# Designing a minibinder against a bacterial DUF4145 domain

A tyrosine sits just after the start of this target's chain, in a helix whose nonpolar side chains form a patch beside a strand from the far end of the sequence. The target is a bacterial DUF4145 domain-containing protein, and its designed partner is a 68-residue minibinder. All structures and changes in binding described here are computed, not measured.

Target sequence: MKYVQLLAQLIKAVEEMNLGNYEQVVSYSWLIIEAYLYRIYYTNKSRYSQAIGDENLSSLEVINGLKGMKALPYEIVGELHELRKIRNQIIHSQYKDVTMAQAQLSIEVIREFIKRDTAVDIRLMF

Starting binder: MIVITDKFPPNKKIRIDIEEVIKKVDKIFKETDDPAKATVEFFKAAASILAERYNKKGFSKVKIEEVD

Co-folded model of the target and the binder:
């Protein structure tokens, strides 16, 4: 995902937040979060010489791998798994009502990734 | 570091034309190697497009501040 498209996707998530469409907020946010997770994973994977060909890792495997590499703050790992489970419920039509707090969490995780990546703190108000 | 302190967009009935924003920043995103500058210019472009489309006065409250 190109960075301009990542920022555009963030705006879409914030627009849905303003409309109270919290399921859609998490869905849009997860695309951004997943893009960061895979980029960080493959950047760190080359450092550990654990290249496994064309392996298609799940987001669960990527998060746990990054935890094992200590490439994520430990507190964000729990937040990522919560969001991953919500997204999985959404795509399987088994979702429960996504709360405003859960939607806000998804945007805050993105803000942390952008801050770590760019040194820019984007504080979008709802 | 950039801080945006007001709602963006400022009204829940307003949609930002994302394709127009991407077009407006296309050149600077291709020319810069500074993601912080690119981020600033993206949100400035979005605020400008809001101001043009929805009347400039009192409408855009996006504040962009650089802090050390």
């Amino acid at each position: 995902m190109k960075y301009v498209q990542l920022l555009a996707q963030l705006i879409k998530a914030v627009e849905e937040m303003n409309l109270g469409n919290y399921e859609q907020v998490v869905s849009y946010s997860w695309l951004i979060i997943e893009a960061y997770l895979y980029r960080i994973y493959y950047t760190n994977k080359s450092r550990y010489s654990q290249a496994i060909g064309d392996e298609n890792l799940s987001s669960l495997e990527v998060i746990n791998g990054l935890k094992g590499m200590k490439a994520l703050p430990y507190e964000i790992v729990g937040e990522l798994h919560e969001l991953r489970k919500i997204r999985n419920q959404i795509i399987h039509s088994q979702y429960k009502d996504v709360t405003m707090a859960q939607a806000q969490l998804s945007i805050e995780v993105i803000r942390e990734f952008i801050k770590r990546d760019t040194a820019v703190d984007i504080r979008l108000m709802f | 570091m950039i801080v945006i302190t007001d709602k963006f967009p400022p009204n829940k009935k307003i949609r930002i034309d994302i394709e127009e924003v991407i077009k407006k920043v296309d050149k600077i995103f291709k020319e810069t190697d500074d993601p912080a500058k690119a981020t600033v210019e993206f949100f400035k472009a979005a605020a400008s497009i809001l101001a043009e489309r929805y009347n400039k006065k009192g409408f855009s409250k996006v504040k962009i501040e650089e802090v050390d």

That tyrosine, the target's Y3, hydrogen-bonds to the binder's T39. The binder's two helices cover the nonpolar patch, its first strand lies near target residues D121 to F126, and a loop reaches the target's E15, E16 and N18. A script chooses the mutations, each time applying them to the running best. Mutations always name binder residues.

## The loop and the helical patch

I16P leaves the binder a far weaker one in the prediction, with no reliable bound structure. The original I16, in the loop, rests against the target's I11 and makes a backbone hydrogen bond to E15. Proline has no backbone NH to donate and restricts how the chain can bend, so it plausibly disrupts both that bond and the shape of the loop.

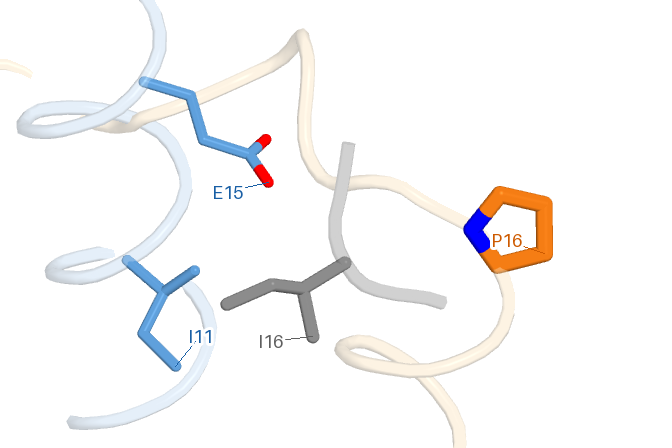
I16P laid onto the earlier design's pose near target I11 and E15, with the old side chain gray, the new one orange and target residues blue. In every panel, a dashed line is a polar contact in that particular model; a bond that most other predictions lack is treated as absent in the text.

Introducing D6M/R15E/I18W lowers the predicted affinity. In the first strand, M6 forms backbone hydrogen bonds with the target's R123 and M125, where D6 only grazed M125. In the loop, however, R15E gives up contact with the target's E15 and a salt bridge to E16, placing a negative charge near both. In the first helix, W18 keeps only I11 of the target trio A8, I11 and K12 that isoleucine touched. The binder's I16 also loses its hold. Charge repulsion and tryptophan's bulk are both reasonable suspects, but this design cannot separate them.

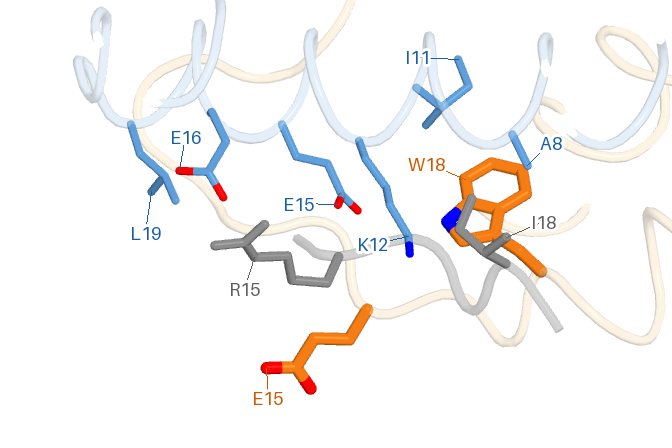
I18W and R15E with target A8, I11, K12, E15, E16 and L19.

For I2D/I22L/F42Y, the model reports severely impaired binding and cannot place the binder with confidence. Before the change, I2 skims the target's strand, I22 meets target V4, and F42 reaches from the second helix to V4, L7, A8 and I11. Tyrosine's hydroxyl may be hard to accommodate among those nonpolar residues, though the new charge at position 2 or the altered shape at 22 could also contribute.

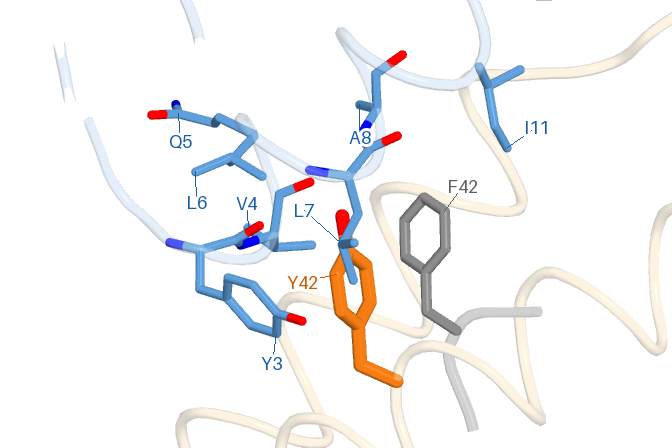
F42Y laid onto the earlier design's pose, with target Y3, V4, L7, A8 and I11 among the residues drawn.

## The strand edge and the aromatic residues

Under T5W/K7I/P9T, predicted binding is about the same. T5 had little contact with the target, whereas W5 pairs its backbone with R123 and M125 and leans on L124. Position 7 trades the target's M125 and F126 for V14, and position 9 lets go of E15. The gains and losses may cancel, and the starting binder remains the running best.

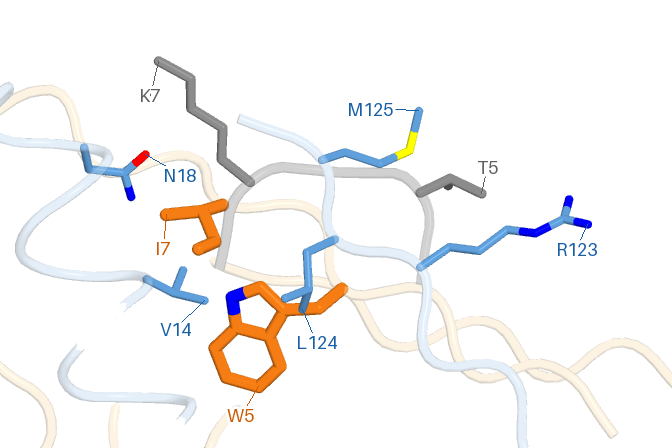
T5W and K7I, with the old binder laid onto the new pose, beside target V14, N18, R123, L124 and M125.

The design carrying F42Q falls far short of the running best in predicted binding, and no dependable complex emerges. This time position 42 changes alone. Glutamine replaces the ring that covered the target's V4, L7, A8 and I11 with a flexible, polar amide, for which those side chains offer no hydrogen-bond partner. The likely lesson is that this spot needs a large nonpolar group.

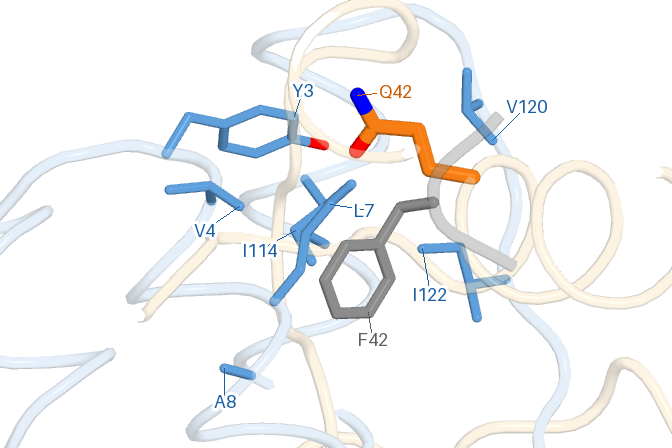
F42Q laid onto the earlier design's pose, with target Y3, V4, L7, A8, I114, V120 and I122.

K7Q/K12L/F43Y brings a loss in computed binding. Q7 keeps the target's M125 but drops F126. In the loop, L12 gives up lysine's contact with target N18 and only brushes L19. In the second helix, Y43 keeps target I122 while exchanging L124 for I11. The binder's strand picks up contacts elsewhere, yet these do not rescue the design, and no single mutation can be blamed.

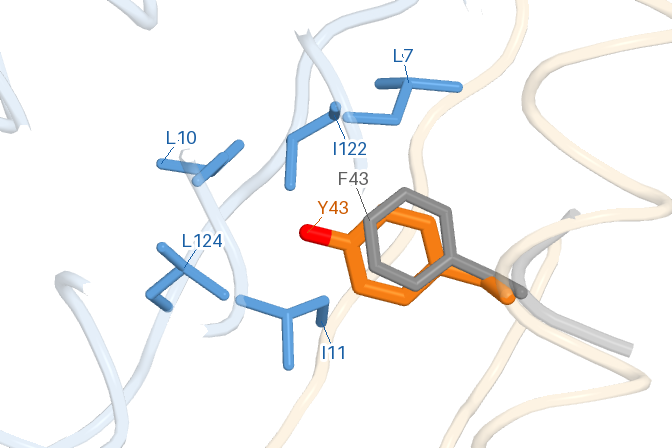
F43Y with target L7, L10, I11, I122 and L124.

## Along the rim of the site

K12A makes the binder a weaker one, according to the model. Alanine is too short to reproduce lysine's contact with the target's N18 and, like leucine before it, only grazes L19. The binder's P9 also leaves target E15, while its second helix gains some nonpolar contacts. Lysine's long, charged side chain may suit this polar rim or help position the loop.

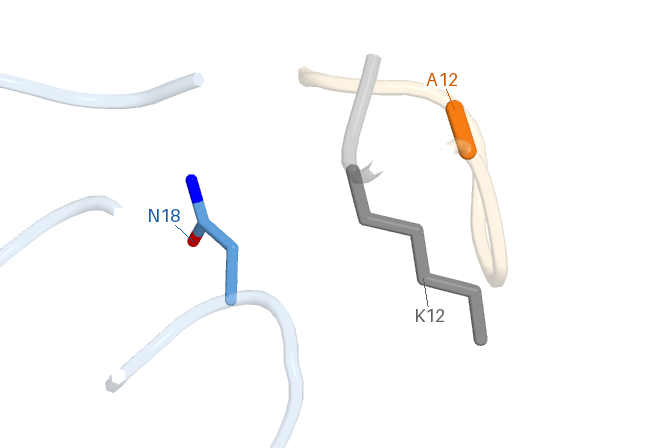
K12A beside target N18.

Introducing K7E/I14G/T39P sharply lowers the predicted affinity, leaving no trustworthy pose. K7 had touched the target's M125 and F126, and I14 had only skimmed E15. T39 had supplied the hydrogen bond to target Y3 while nestling against V120 and I122. Proline removes that hydroxyl and tends to distort a helix, making it a natural suspect, although the charge reversal at 7 and a looser loop at 14 come with it.

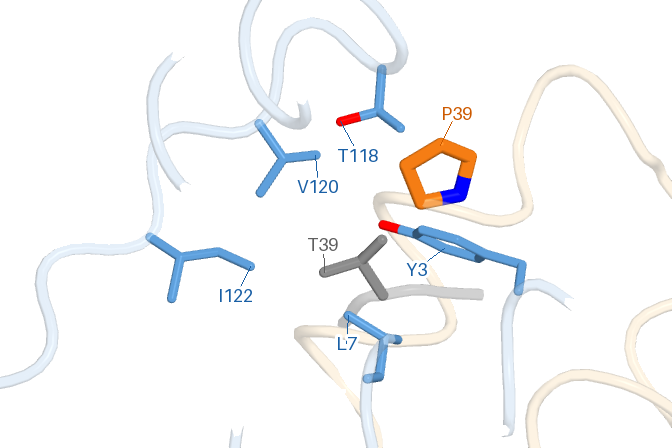
T39P laid onto the earlier design's pose, with target Y3, L7, T118, V120 and I122.

## Where strand meets strand

For D6I, the model reports improved binding, and this design becomes the running best. Where aspartate hardly reached the target's M125, isoleucine makes backbone hydrogen bonds with R123 and M125 and lies against L124. Further along, the binder's I2 pairs with target A119, and M1 and V3 gain contacts with K115 and R123. Binder P9 loses E15, and F42 loses A8.

Aspartate is a poor strand former, so replacing it probably helps the two strands pair as a sheet. M6 made the same backbone bonds earlier, where any benefit may have been masked by the accompanying mutations.

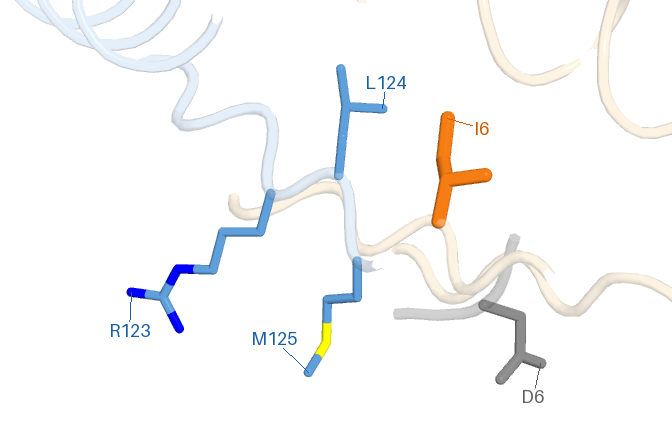
D6I with target R123, L124 and M125.

Under F8L, computed binding is essentially unaffected, so the mutation is not kept. In the running best, F8 touches the target's V14 and F126 and pairs its backbone with M125. Leucine instead contacts N18, while the binder's P9 gains a backbone hydrogen bond to N18 and F42 recovers A8. This end of the strand seems able to settle in more than one way.

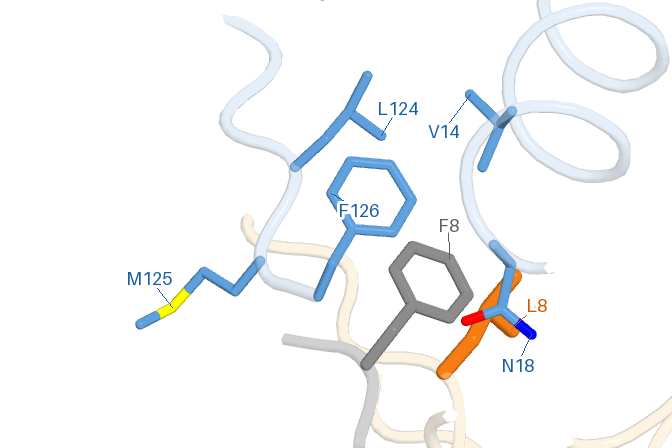
F8L with target V14, N18, L124, M125 and F126.

## The helices and the neighboring loop

The design with F29L underperforms the running best in predicted binding. F29, in the first helix, spans the target's Y3, V4 and L7, but leucine reaches only V4. New contacts along the binder's strand do not make up the difference. Since both residues are nonpolar, the ring's size and flat shape are probably what matter here.

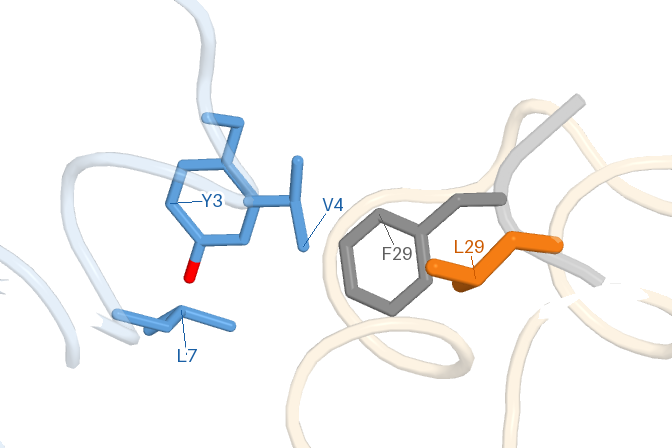
F29L with target Y3, V4 and L7.

I16M/P35S/F43S produces a large predicted loss. M16 still touches the target's I11 but lacks the backbone hydrogen bond to E15. At the start of the second helix, position 35 moves from target T118 to Y3, and the small, polar S43 scarcely reaches the I122 that phenylalanine covered. A loosened loop and an uncovered nonpolar surface could both contribute.

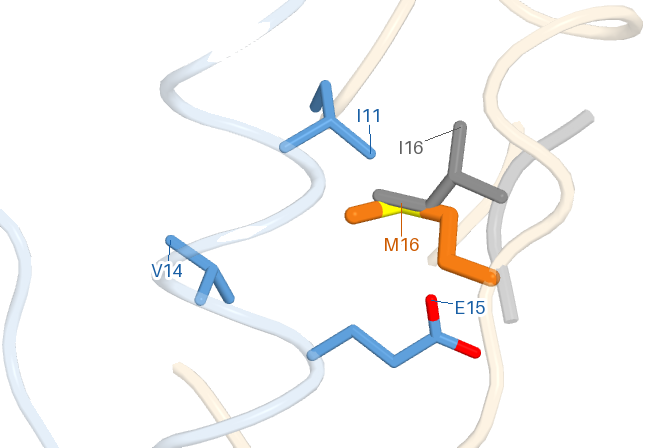
I16M with target I11, V14 and E15.

I4P/K12R/I16Y leaves a much weaker binder in the model, with no convincing bound arrangement. In the running best, I4 touches the target's V120 and pairs its backbone with D121 and R123, and proline cannot supply the NH for such pairing. K12R is a conservative change at a residue that now only brushes N18, while I16Y puts a bulky ring by I11 and E15. Broken strand pairing is a plausible cause, but it is not tested alone.

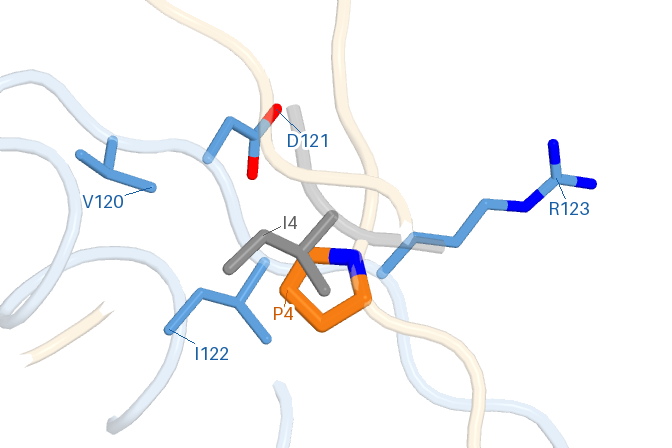
I4P with target V120, D121, I122 and R123.

## Around the target's A8 and E15

Introducing P10K/I18A/L50Y raises the predicted affinity, and all three mutations pass into the new running best. In the loop, K10 lightly touches the target's F126, where proline had no lasting contact. A18 keeps target A8 but gives up I11 and K12, and the binder's I22 and F42 now reach A8 too, although T39 loses I122. In the second helix, Y50 hydrogen-bonds to target E15, whereas leucine made no consistent contact.

A smaller residue at 18 may let the helices sit closer, and tyrosine's hydroxyl is a good partner for a carboxylate. The credit belongs to the combination.

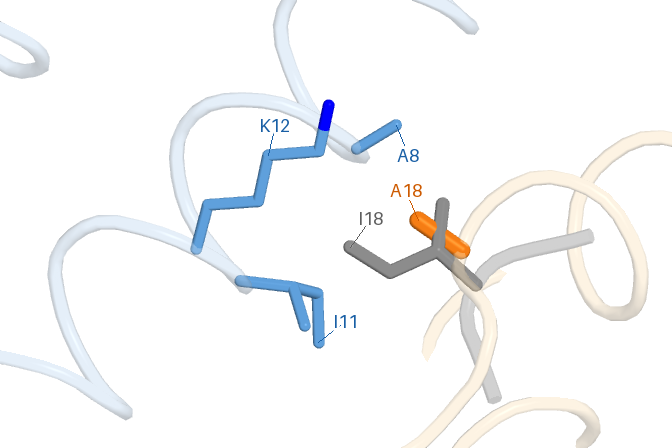
I18A with target A8, I11 and K12.

For I16V, the model reports impaired binding. Valine keeps the backbone hydrogen bond to the target's E15 and even touches I11, which I16 no longer does in the running best. The contacts do not explain this loss.

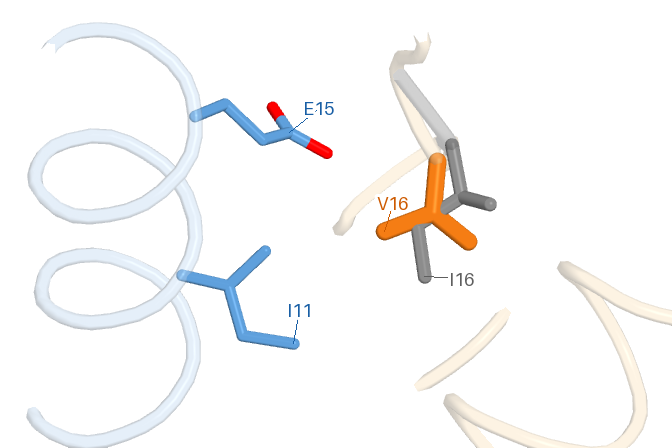
I16V with target I11 and E15.

## The second helix and the first strand

Under V40Q, predicted binding stays about level, and the running best stands. Neither valine nor glutamine at this position in the second helix makes a lasting contact with the target. That probably explains why glutamine is tolerated here but so costly two residues along, at 42.

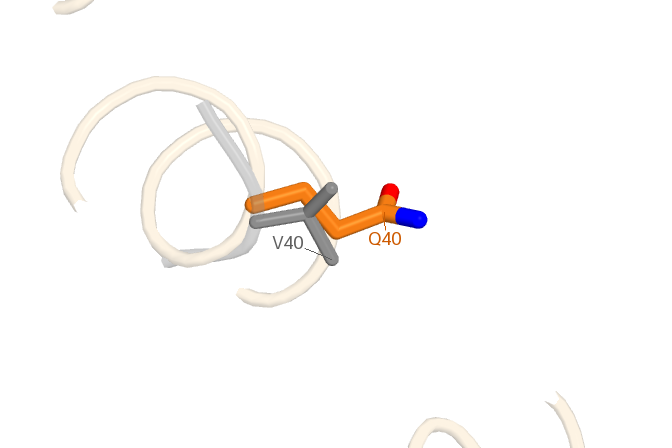
V40Q, with no target residue close enough to be drawn.

The design carrying I6E roughly matches the running best in computed binding and is not kept. Glutamate loses the side-chain contact with the target's L124 but retains the backbone hydrogen bonds to R123 and M125. This sharpens the reading of D6I: neither a nonpolar side chain nor the removal of negative charge seems essential. Glutamate suits strands better than aspartate does, so backbone pairing is the likelier explanation.

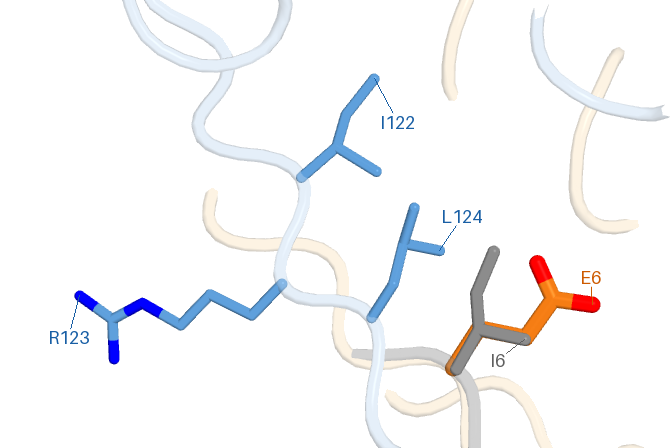
I6E with target I122, R123 and L124.

## What this target wants

The best design overall carries D6I/P10K/I18A/L50Y. It is predicted to bind far better than the starting binder, with a confidently modelled interface.

Final binder: MIVITIKFPKNKKIRIDAEEVIKKVDKIFKETDDPAKATVEFFKAAASIYAERYNKKGFSKVKIEEVD

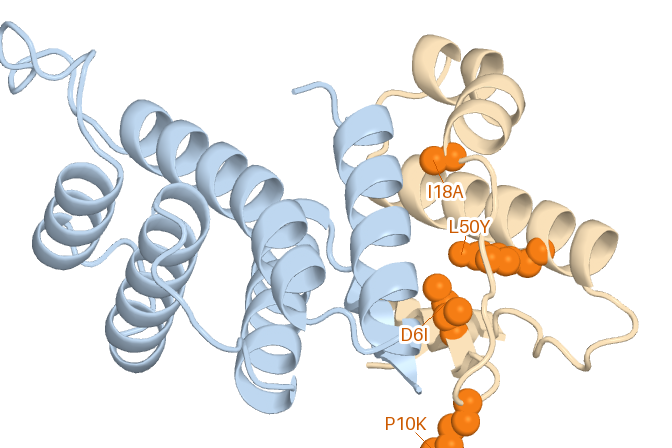
The whole final complex, with the target pale blue, the binder pale orange and side chains that differ from the start as orange spheres.

The predictions favor a binder strand that pairs, through positions 2, 4, 6 and 8, with the target's backbone from A119 to M125. Position 6 does well with isoleucine or glutamate and less well with aspartate.

On the target's helical patch of Y3, V4, L7, A8 and I11, they favor phenylalanine at binder positions 29 and 42, each supported by a single mutation. T39 at target Y3 and F43 at I122 also look worth keeping, though they were changed only in combinations. At the polar rim, the favored loop has I16 bonded to target E15, K12 near N18 and, less certainly, R15 paired with E16. K10, a small A18 and a hydrogen-bonding Y50 are favored as a set.

The predictions argue against a polar side chain at 42, a smaller one at 12, 16 or 29, and proline at 16. More tentatively, they discourage proline at 4 or 39 and a negative charge facing the target's E15 and E16. Positions 8 and 40 appear to leave room for variation.